Q: The target is an Actinomycetes RNA polymerase sigma-70 factor of the sigma-E family.

Target: MTEFDTFARRELDGLLRYATVLTGDPDLARDLVQDVMVKAFRRWSLVSAADNQRAYVRTMVTRAFLSWRRSWAVRHVVLPFDELPEGPPTGDHAGAIAERDDALQRLRGLPRRQRSVLVLRYFERLTDNEIAEVLGCSPVTVRGYASRALATLRADPHPDFAVTSSIKEHS

Starting minibinder: MILTLREAFRRASEILRRRGPSLSPREFEFYFGALLQAYAYMLDGEDVDFDLEEYRRRFERRRAR

Backbone model:
Amino acid sequence: MTEFDTFARRELDGLLRYATVLTGDPDLARDLVQDVMVKAFRRWSLVSAADNQRAYVRTMVTRAFLSWRRSWAVRHVVLPFDELPEGPPTGDHAGAIAERDDALQRLRGLPRRQRSVLVLRYFERLTDNEIAEVLGCSPVTVRGYASRALATLRADPHPDFAVTSSIKEHS
Amino acid sequence: MILTLREAFRRASEILRRRGPSLSPREFEFYFGALLQAYAYMLDGEDVDFDLEEYRRRFERRRAR
């Protein structure tokens, strides 16, 4: 078994979970992770030399997510998410809890950079300097993204208009 | 204080749902961060508890920078 195979077996499930929180979309998460794992295989000498292999690959996923609209804008509109492989793995209670939790669903409404900052800060526990390196910006900008994201989340106690509309429609 | 991951998640979620708008920005960040971190550990299948005091220290240290 190759060194990469050992790494992939160890890290794949966590990477998928990370990407699902990051994207808010299990199908997109699988696509990003697949792309990143192919790249990690091709560039294994770089990945294996990193001080923290997990963080390196999760950074690759985050950067792929941040560039997703630009590289996908025209073509991926033609490939809707329902054409992706079968839906997310089911039977995971943690995953089901997250889908129903109101606060986590509000995360999906944030601009991608703001969402990425919160996920990197609390899910990956990165410092602002580390987050700045991932995003290609300054730590001051990172703190600005975080501040705006948290303000938005705090101000919106009722994030899901579709749920609210359904309730109002039928009494 | 040491909480199970599920209990940490549920407490943070409840506080955010019930008191979100009335929480100060610092309090809101504290509980939202705890929610997300507990969720991350649960998704990774970690058999660890949530150490509230350690989380608080990291939260305070980040603000000090």

A: All structures and binding effects here are computed predictions, not measurements.

Q: What does mutating the binder's proline 25 to aspartate and tyrosine 39 to leucine do to the strength of the complex?

A: It is predicted to weaken it greatly, so the starting design stays. Pro25 rested against the target's Arg154, and Tyr39 against its Val21, Ala94, Ala98 and Leu104. Leucine may cover that nonpolar patch poorly, but the candidate has no reliable pose, and either mutation could be responsible.

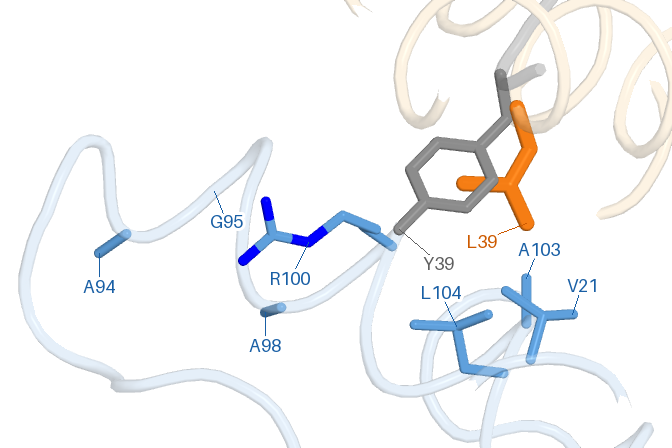
Tyrosine 39 to leucine near target Val21 and Leu104, with the old side chain gray, the new orange and target residues blue. Dashes in these pictures mark polar contacts in a single prediction; the description keeps to bonds found in a majority of the models.

Q: In the model, do alanine 40 to glutamate and glycine 45 to tyrosine tighten or loosen the complex?

A: They loosen the modelled complex greatly, leaving its arrangement uncertain. Ala40 lay against the target's Phe123, where burying a charge is probably costly. The binder's Gly45, in a loop, had no lasting contact.

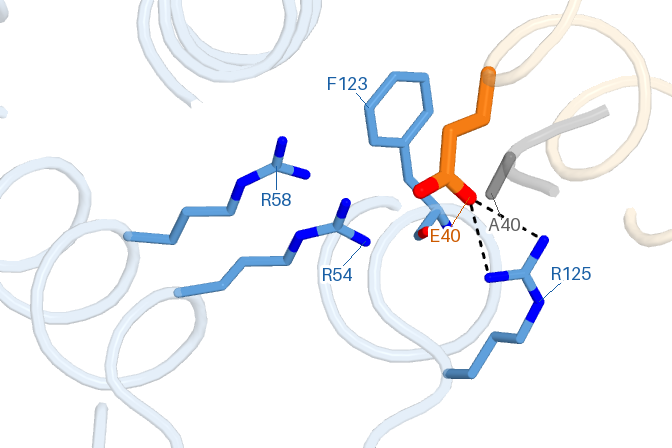
Alanine 40 to glutamate near target Phe123 and Arg125.

Q: Suppose phenylalanine 9 to tyrosine and phenylalanine 28 to tyrosine were introduced. What would happen to binding?

A: It would likely improve, making this the best design so far. Phe9 touched the target's Ile97, Asp101 and Leu104; Tyr9 instead hydrogen-bonds to the backbone of its Glu99, Arg100, Asp102 and Ala103. Tyr28 keeps the ring's packing against target Leu150, Leu153 and Arg154, adding hydrogen bonds to Arg106 and the Leu153 backbone. Either new hydroxyl, or both, may help.

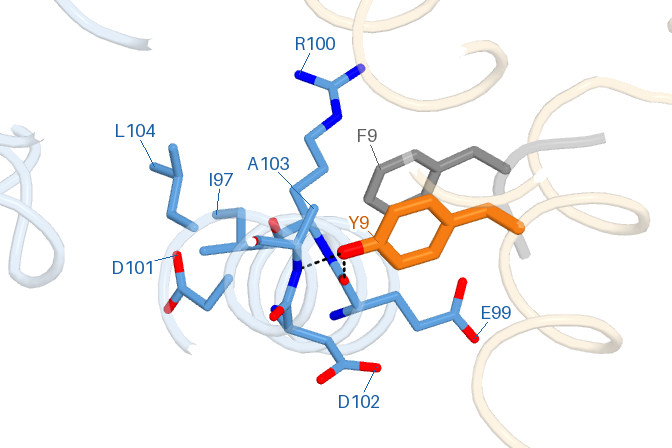
Phenylalanine 9 to tyrosine near target Glu99, Arg100, Asp102 and Ala103.

Q: What do glutamine 37 to aspartate, alanine 40 to methionine and methionine 42 to aspartate do to that complex?

A: They are predicted to weaken it severely, and no dependable pose emerges. Gln37 leaned on target Arg125 and Ala40 on target Phe123, while Met42 had no steady partner. The aspartates may destabilize the binder's second helix, or methionine may crowd the interface.

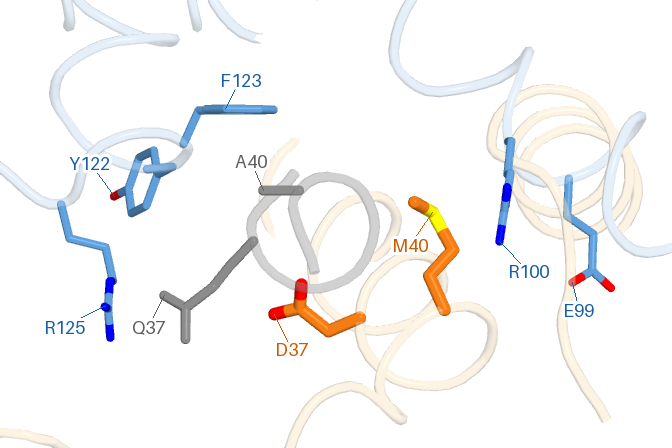
Glutamine 37 to aspartate and alanine 40 to methionine, overlaid on the earlier pose near target Phe123 and Arg125.

Q: Do tyrosine 55 to phenylalanine and phenylalanine 59 to leucine tighten or loosen the complex?

A: They tighten it in the model, and both are kept. These third-helix positions only graze target Tyr122, before and after. The binder's Phe32 gains packing against that tyrosine, so the benefit may be indirect.

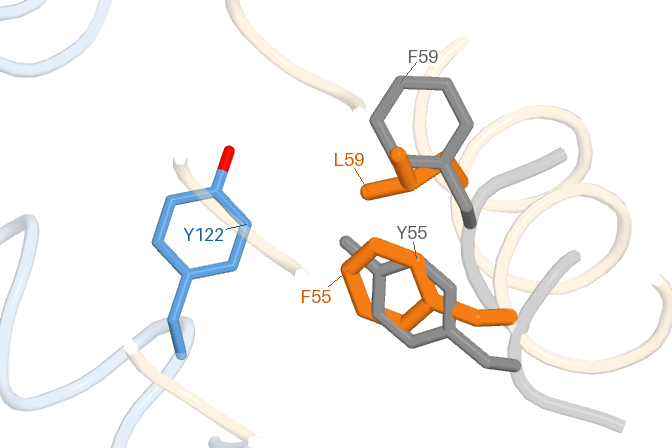
Tyrosine 55 to phenylalanine and phenylalanine 59 to leucine near target Tyr122.

Q: Suppose the next candidate changes leucine 16 to serine and proline 21 to aspartate. What happens?

A: Binding would probably weaken, so neither is kept. Ser16 swaps packing against target Arg106 for a hydrogen bond. Pro21 touched target Pro157, whereas Asp21 just brushes target Arg154. The new bond may not repay the lost packing, and the binder's Tyr9 also loses its bonds to target Glu99 and Arg100.

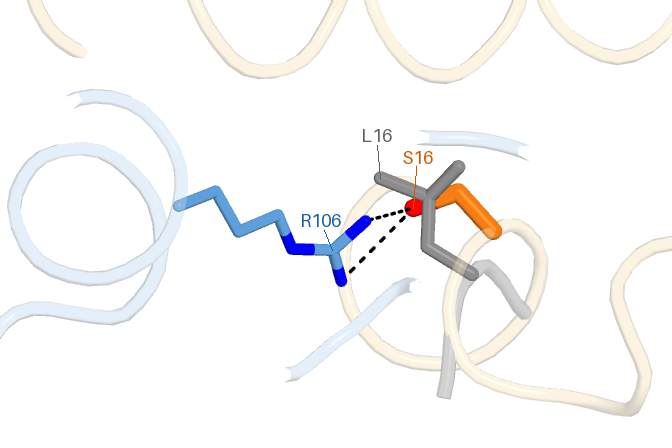
Leucine 16 to serine beside target Arg106.

Q: What do tyrosine 39 to isoleucine and glutamate 46 to aspartate do to the complex's strength?

A: They are predicted to reduce it. Tyr39 met target Arg100, Ala103 and Leu104; Ile39 meets Ile97, Leu104 and Phe123. The binder shifts, losing hydrogen bonds from Tyr9 to target Ala103 and from Ser13 to target Asp102. Position 46 has no steady contact either way, suggesting that the large ring helps seat the binder.

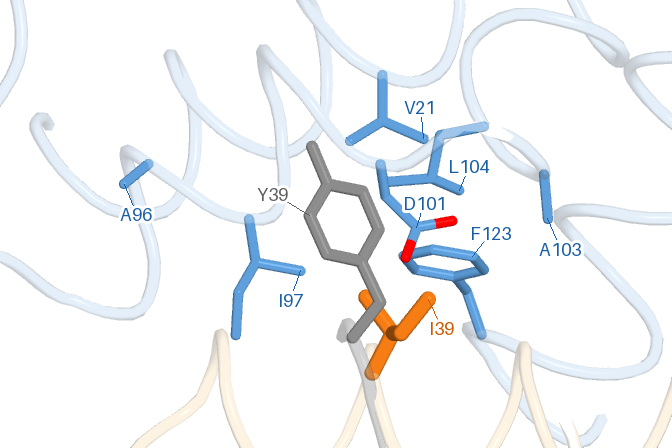
Tyrosine 39 to isoleucine near target Ile97, Ala103, Leu104 and Phe123.

Q: Do arginine 17 to leucine and glutamate 29 to histidine tighten or loosen the binder's hold?

A: They loosen it sharply in the model, which cannot place the candidate reliably. The binder's Arg17 only skimmed target Arg106, but Glu29 formed a salt bridge with target Arg121 and a hydrogen bond to Tyr122. Histidine lacks the negative charge for that bridge, a plausible cause.

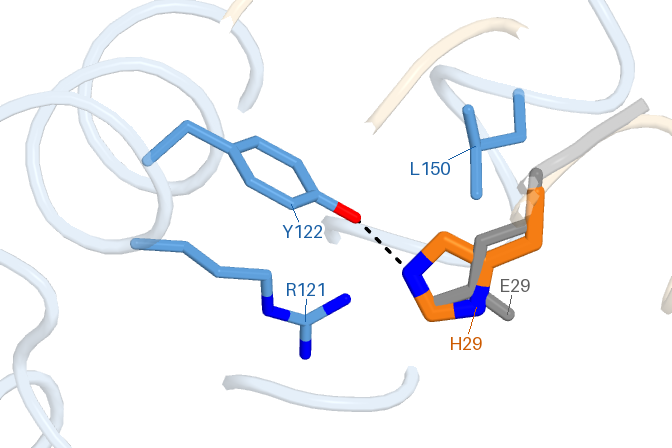
Glutamate 29 to histidine near target Arg121, Tyr122 and Leu150.

Q: Suppose arginine 6 to glutamate and tyrosine 41 to isoleucine were introduced. How would binding respond?

A: It would probably weaken greatly, with no clear pose remaining. Arg6 hardly reached target Glu99, while Tyr41 lay against target Arg125. Glutamate could repel the former, and isoleucine offers the latter no flat ring.

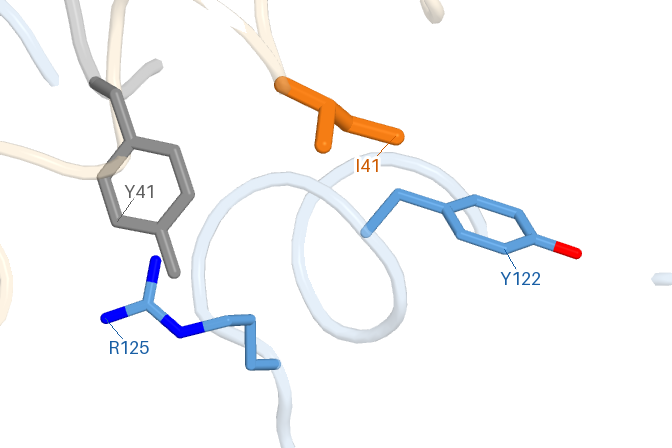
Tyrosine 41 to isoleucine, overlaid on the earlier pose near target Tyr122 and Arg125.

Q: What do tyrosine 9 to leucine, glutamate 29 to phenylalanine and leucine 43 to valine do to the complex?

A: They are expected to weaken it greatly, and its geometry becomes uncertain. The new side chains cannot reproduce Tyr9's bonds to the target backbone or Glu29's bridge to target Arg121. Leu43 bonded through its backbone to target Arg17 and touched Phe123, which valine may not reach. Any of these could matter.

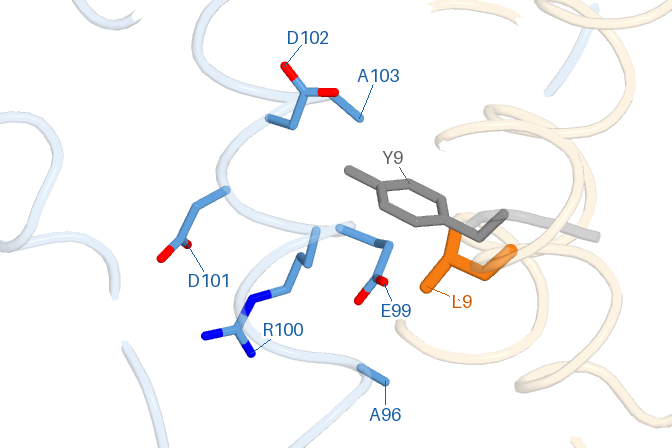
Tyrosine 9 to leucine near target Glu99, Arg100 and Ala103.

Q: Do threonine 4 to serine, leucine 5 to alanine and arginine 65 to glutamine tighten or loosen the complex?

A: They tighten the computed complex, giving a new best design so far. Before and after, positions 4 and 5 lack steady target contacts, and position 65 scarcely meets target Arg143. The contacts do not explain this gain.

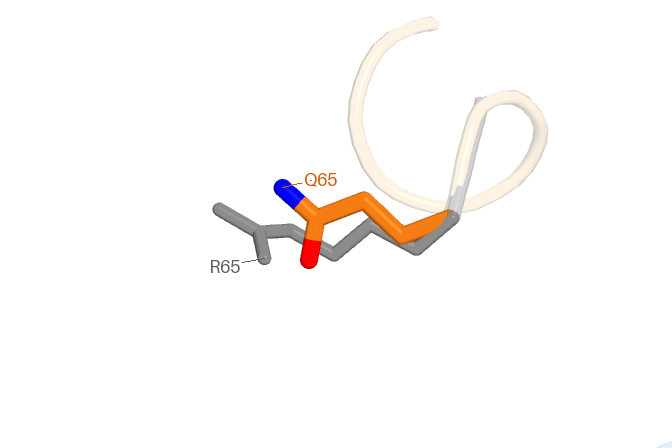
Arginine 65 to glutamine, with no target residue near enough to draw.

Q: Suppose phenylalanine 32 to tyrosine, leucine 36 to proline and methionine 42 to alanine were added. What would happen?

A: Binding would likely fall steeply; no trustworthy pose appears. Phe32 sat among target Arg106, Leu118, Tyr122, Leu150 and Leu153, a largely nonpolar pocket that may disfavor a hydroxyl. Leu36 covered target Tyr122 and Phe123, and proline there probably disrupts the binder's helix. Met42 had no persistent contact.

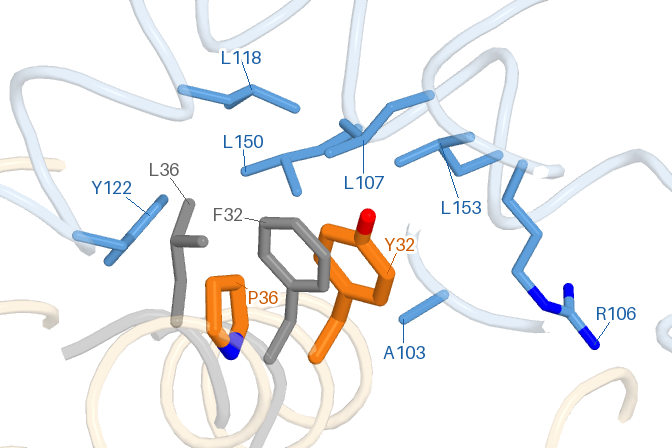
Phenylalanine 32 to tyrosine and leucine 36 to proline near target Leu118, Tyr122 and Leu153.

Q: What do leucine 35 to valine and leucine 36 to glutamine do to binding strength?

A: They are predicted to lower it greatly. The shorter Val35 nearly loses contact with target Ala103. Gln36 bonds to that alanine's backbone and still touches target Tyr122, but gives up Phe123. Nonpolar coverage seems worth more here than a hydrogen bond.

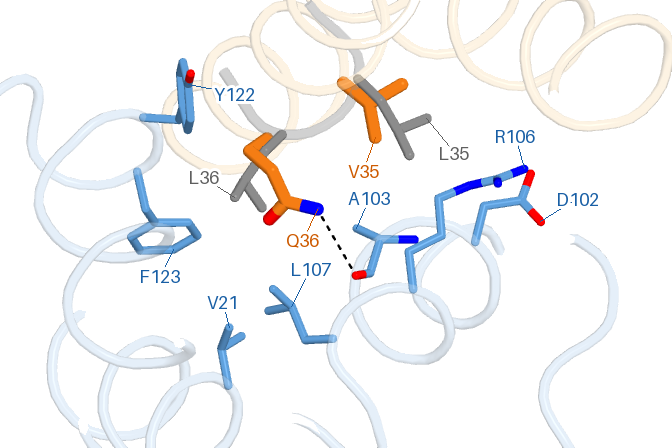
Leucine 35 to valine and leucine 36 to glutamine near target Ala103, Tyr122 and Phe123.

Q: Do proline 25 to tryptophan, leucine 35 to methionine and alanine 40 to methionine tighten or loosen the complex?

A: They loosen it greatly in the model. Trp25 trades target Arg154 for Ser147, Leu150 and Ala151. Met35 and Met40 keep their respective target partners, Ala103 and Phe123, but the binder's Leu16 and Leu43 lose packing. The added bulk may prevent a close fit.

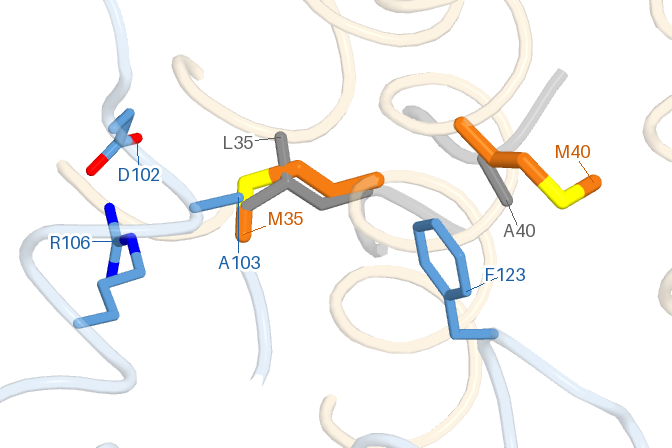
Leucine 35 to methionine and alanine 40 to methionine near target Ala103 and Phe123.

Q: Suppose proline 25 to alanine and methionine 42 to valine were introduced. What would binding do?

A: It would likely improve, and both carry forward. Ala25 only grazes target Arg154, where proline packed, and position 42 still lacks a steady partner. The binder's Tyr39 gains contact with target Phe123, and its Arg58 no longer sits near the like-charged target Arg125. These indirect changes may outweigh a lost hydrogen bond from binder Gln37.

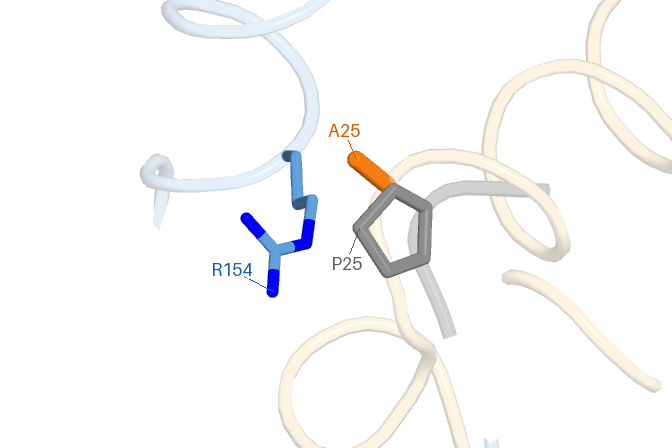
Proline 25 to alanine beside target Arg154.

Q: What do tyrosine 9 to glutamine and serine 13 to valine do to the complex?

A: They are predicted to weaken it. Gln9 bonds to target Asp101, replacing tyrosine's bonds to the Asp102 and Ala103 backbone and its packing against Ala103. Val13 cannot make serine's hydrogen bond to target Asp102. A new salt bridge from binder Arg17 to that aspartate apparently does not compensate.

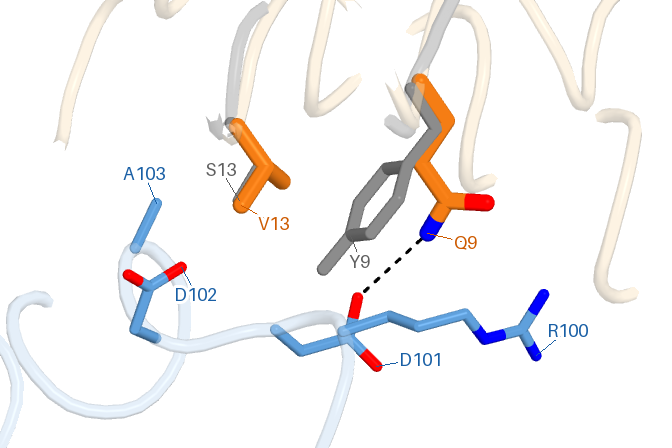
Tyrosine 9 to glutamine and serine 13 to valine near target Asp101, Asp102 and Ala103.

Q: Which design is best overall?

A: The one carrying Ser4, Ala5, Tyr9, Ala25, Tyr28, Val42, Phe55, Leu59 and Gln65. It is predicted to be far better than the start, with a confidently modelled interface.

Final design: MILSAREAYRRASEILRRRGPSLSAREYEFYFGALLQAYAYVLDGEDVDFDLEEFRRRLERRRAQ

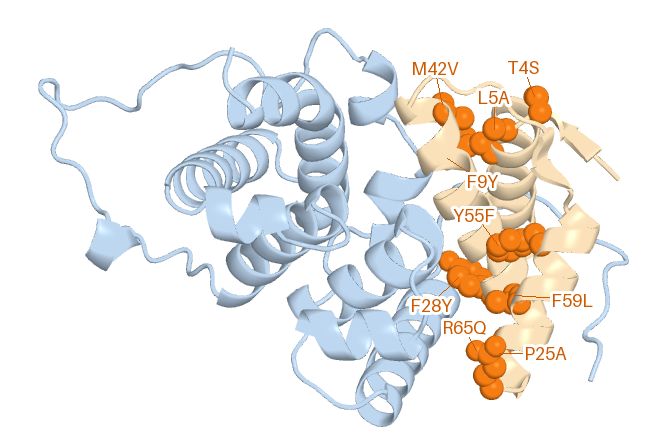
The final complex, with the target pale blue, the binder pale orange and mutated side chains as orange spheres.

Q: What does this target want from a binder?

A: The predictions favor a largely nonpolar face on the second helix: Phe32 among the target's leucines, Leu35 against its Ala103, and Leu36, Tyr39, a small Ala40 and Leu43 around its Phe123. They also favor well-placed polar groups: Tyr9 and Ser13 bonding around target Asp102, Tyr28 reaching target Arg106, and a negative Glu29 facing target Arg121. Leu16 and Tyr41 supply packing against target arginines.

They disfavor proline within that helix, charge or bulk at 40, polar replacements for Leu16 or Leu36, and losing the rings at 9, 39 or 41. Because every candidate combines mutations, each single-position preference remains an inference.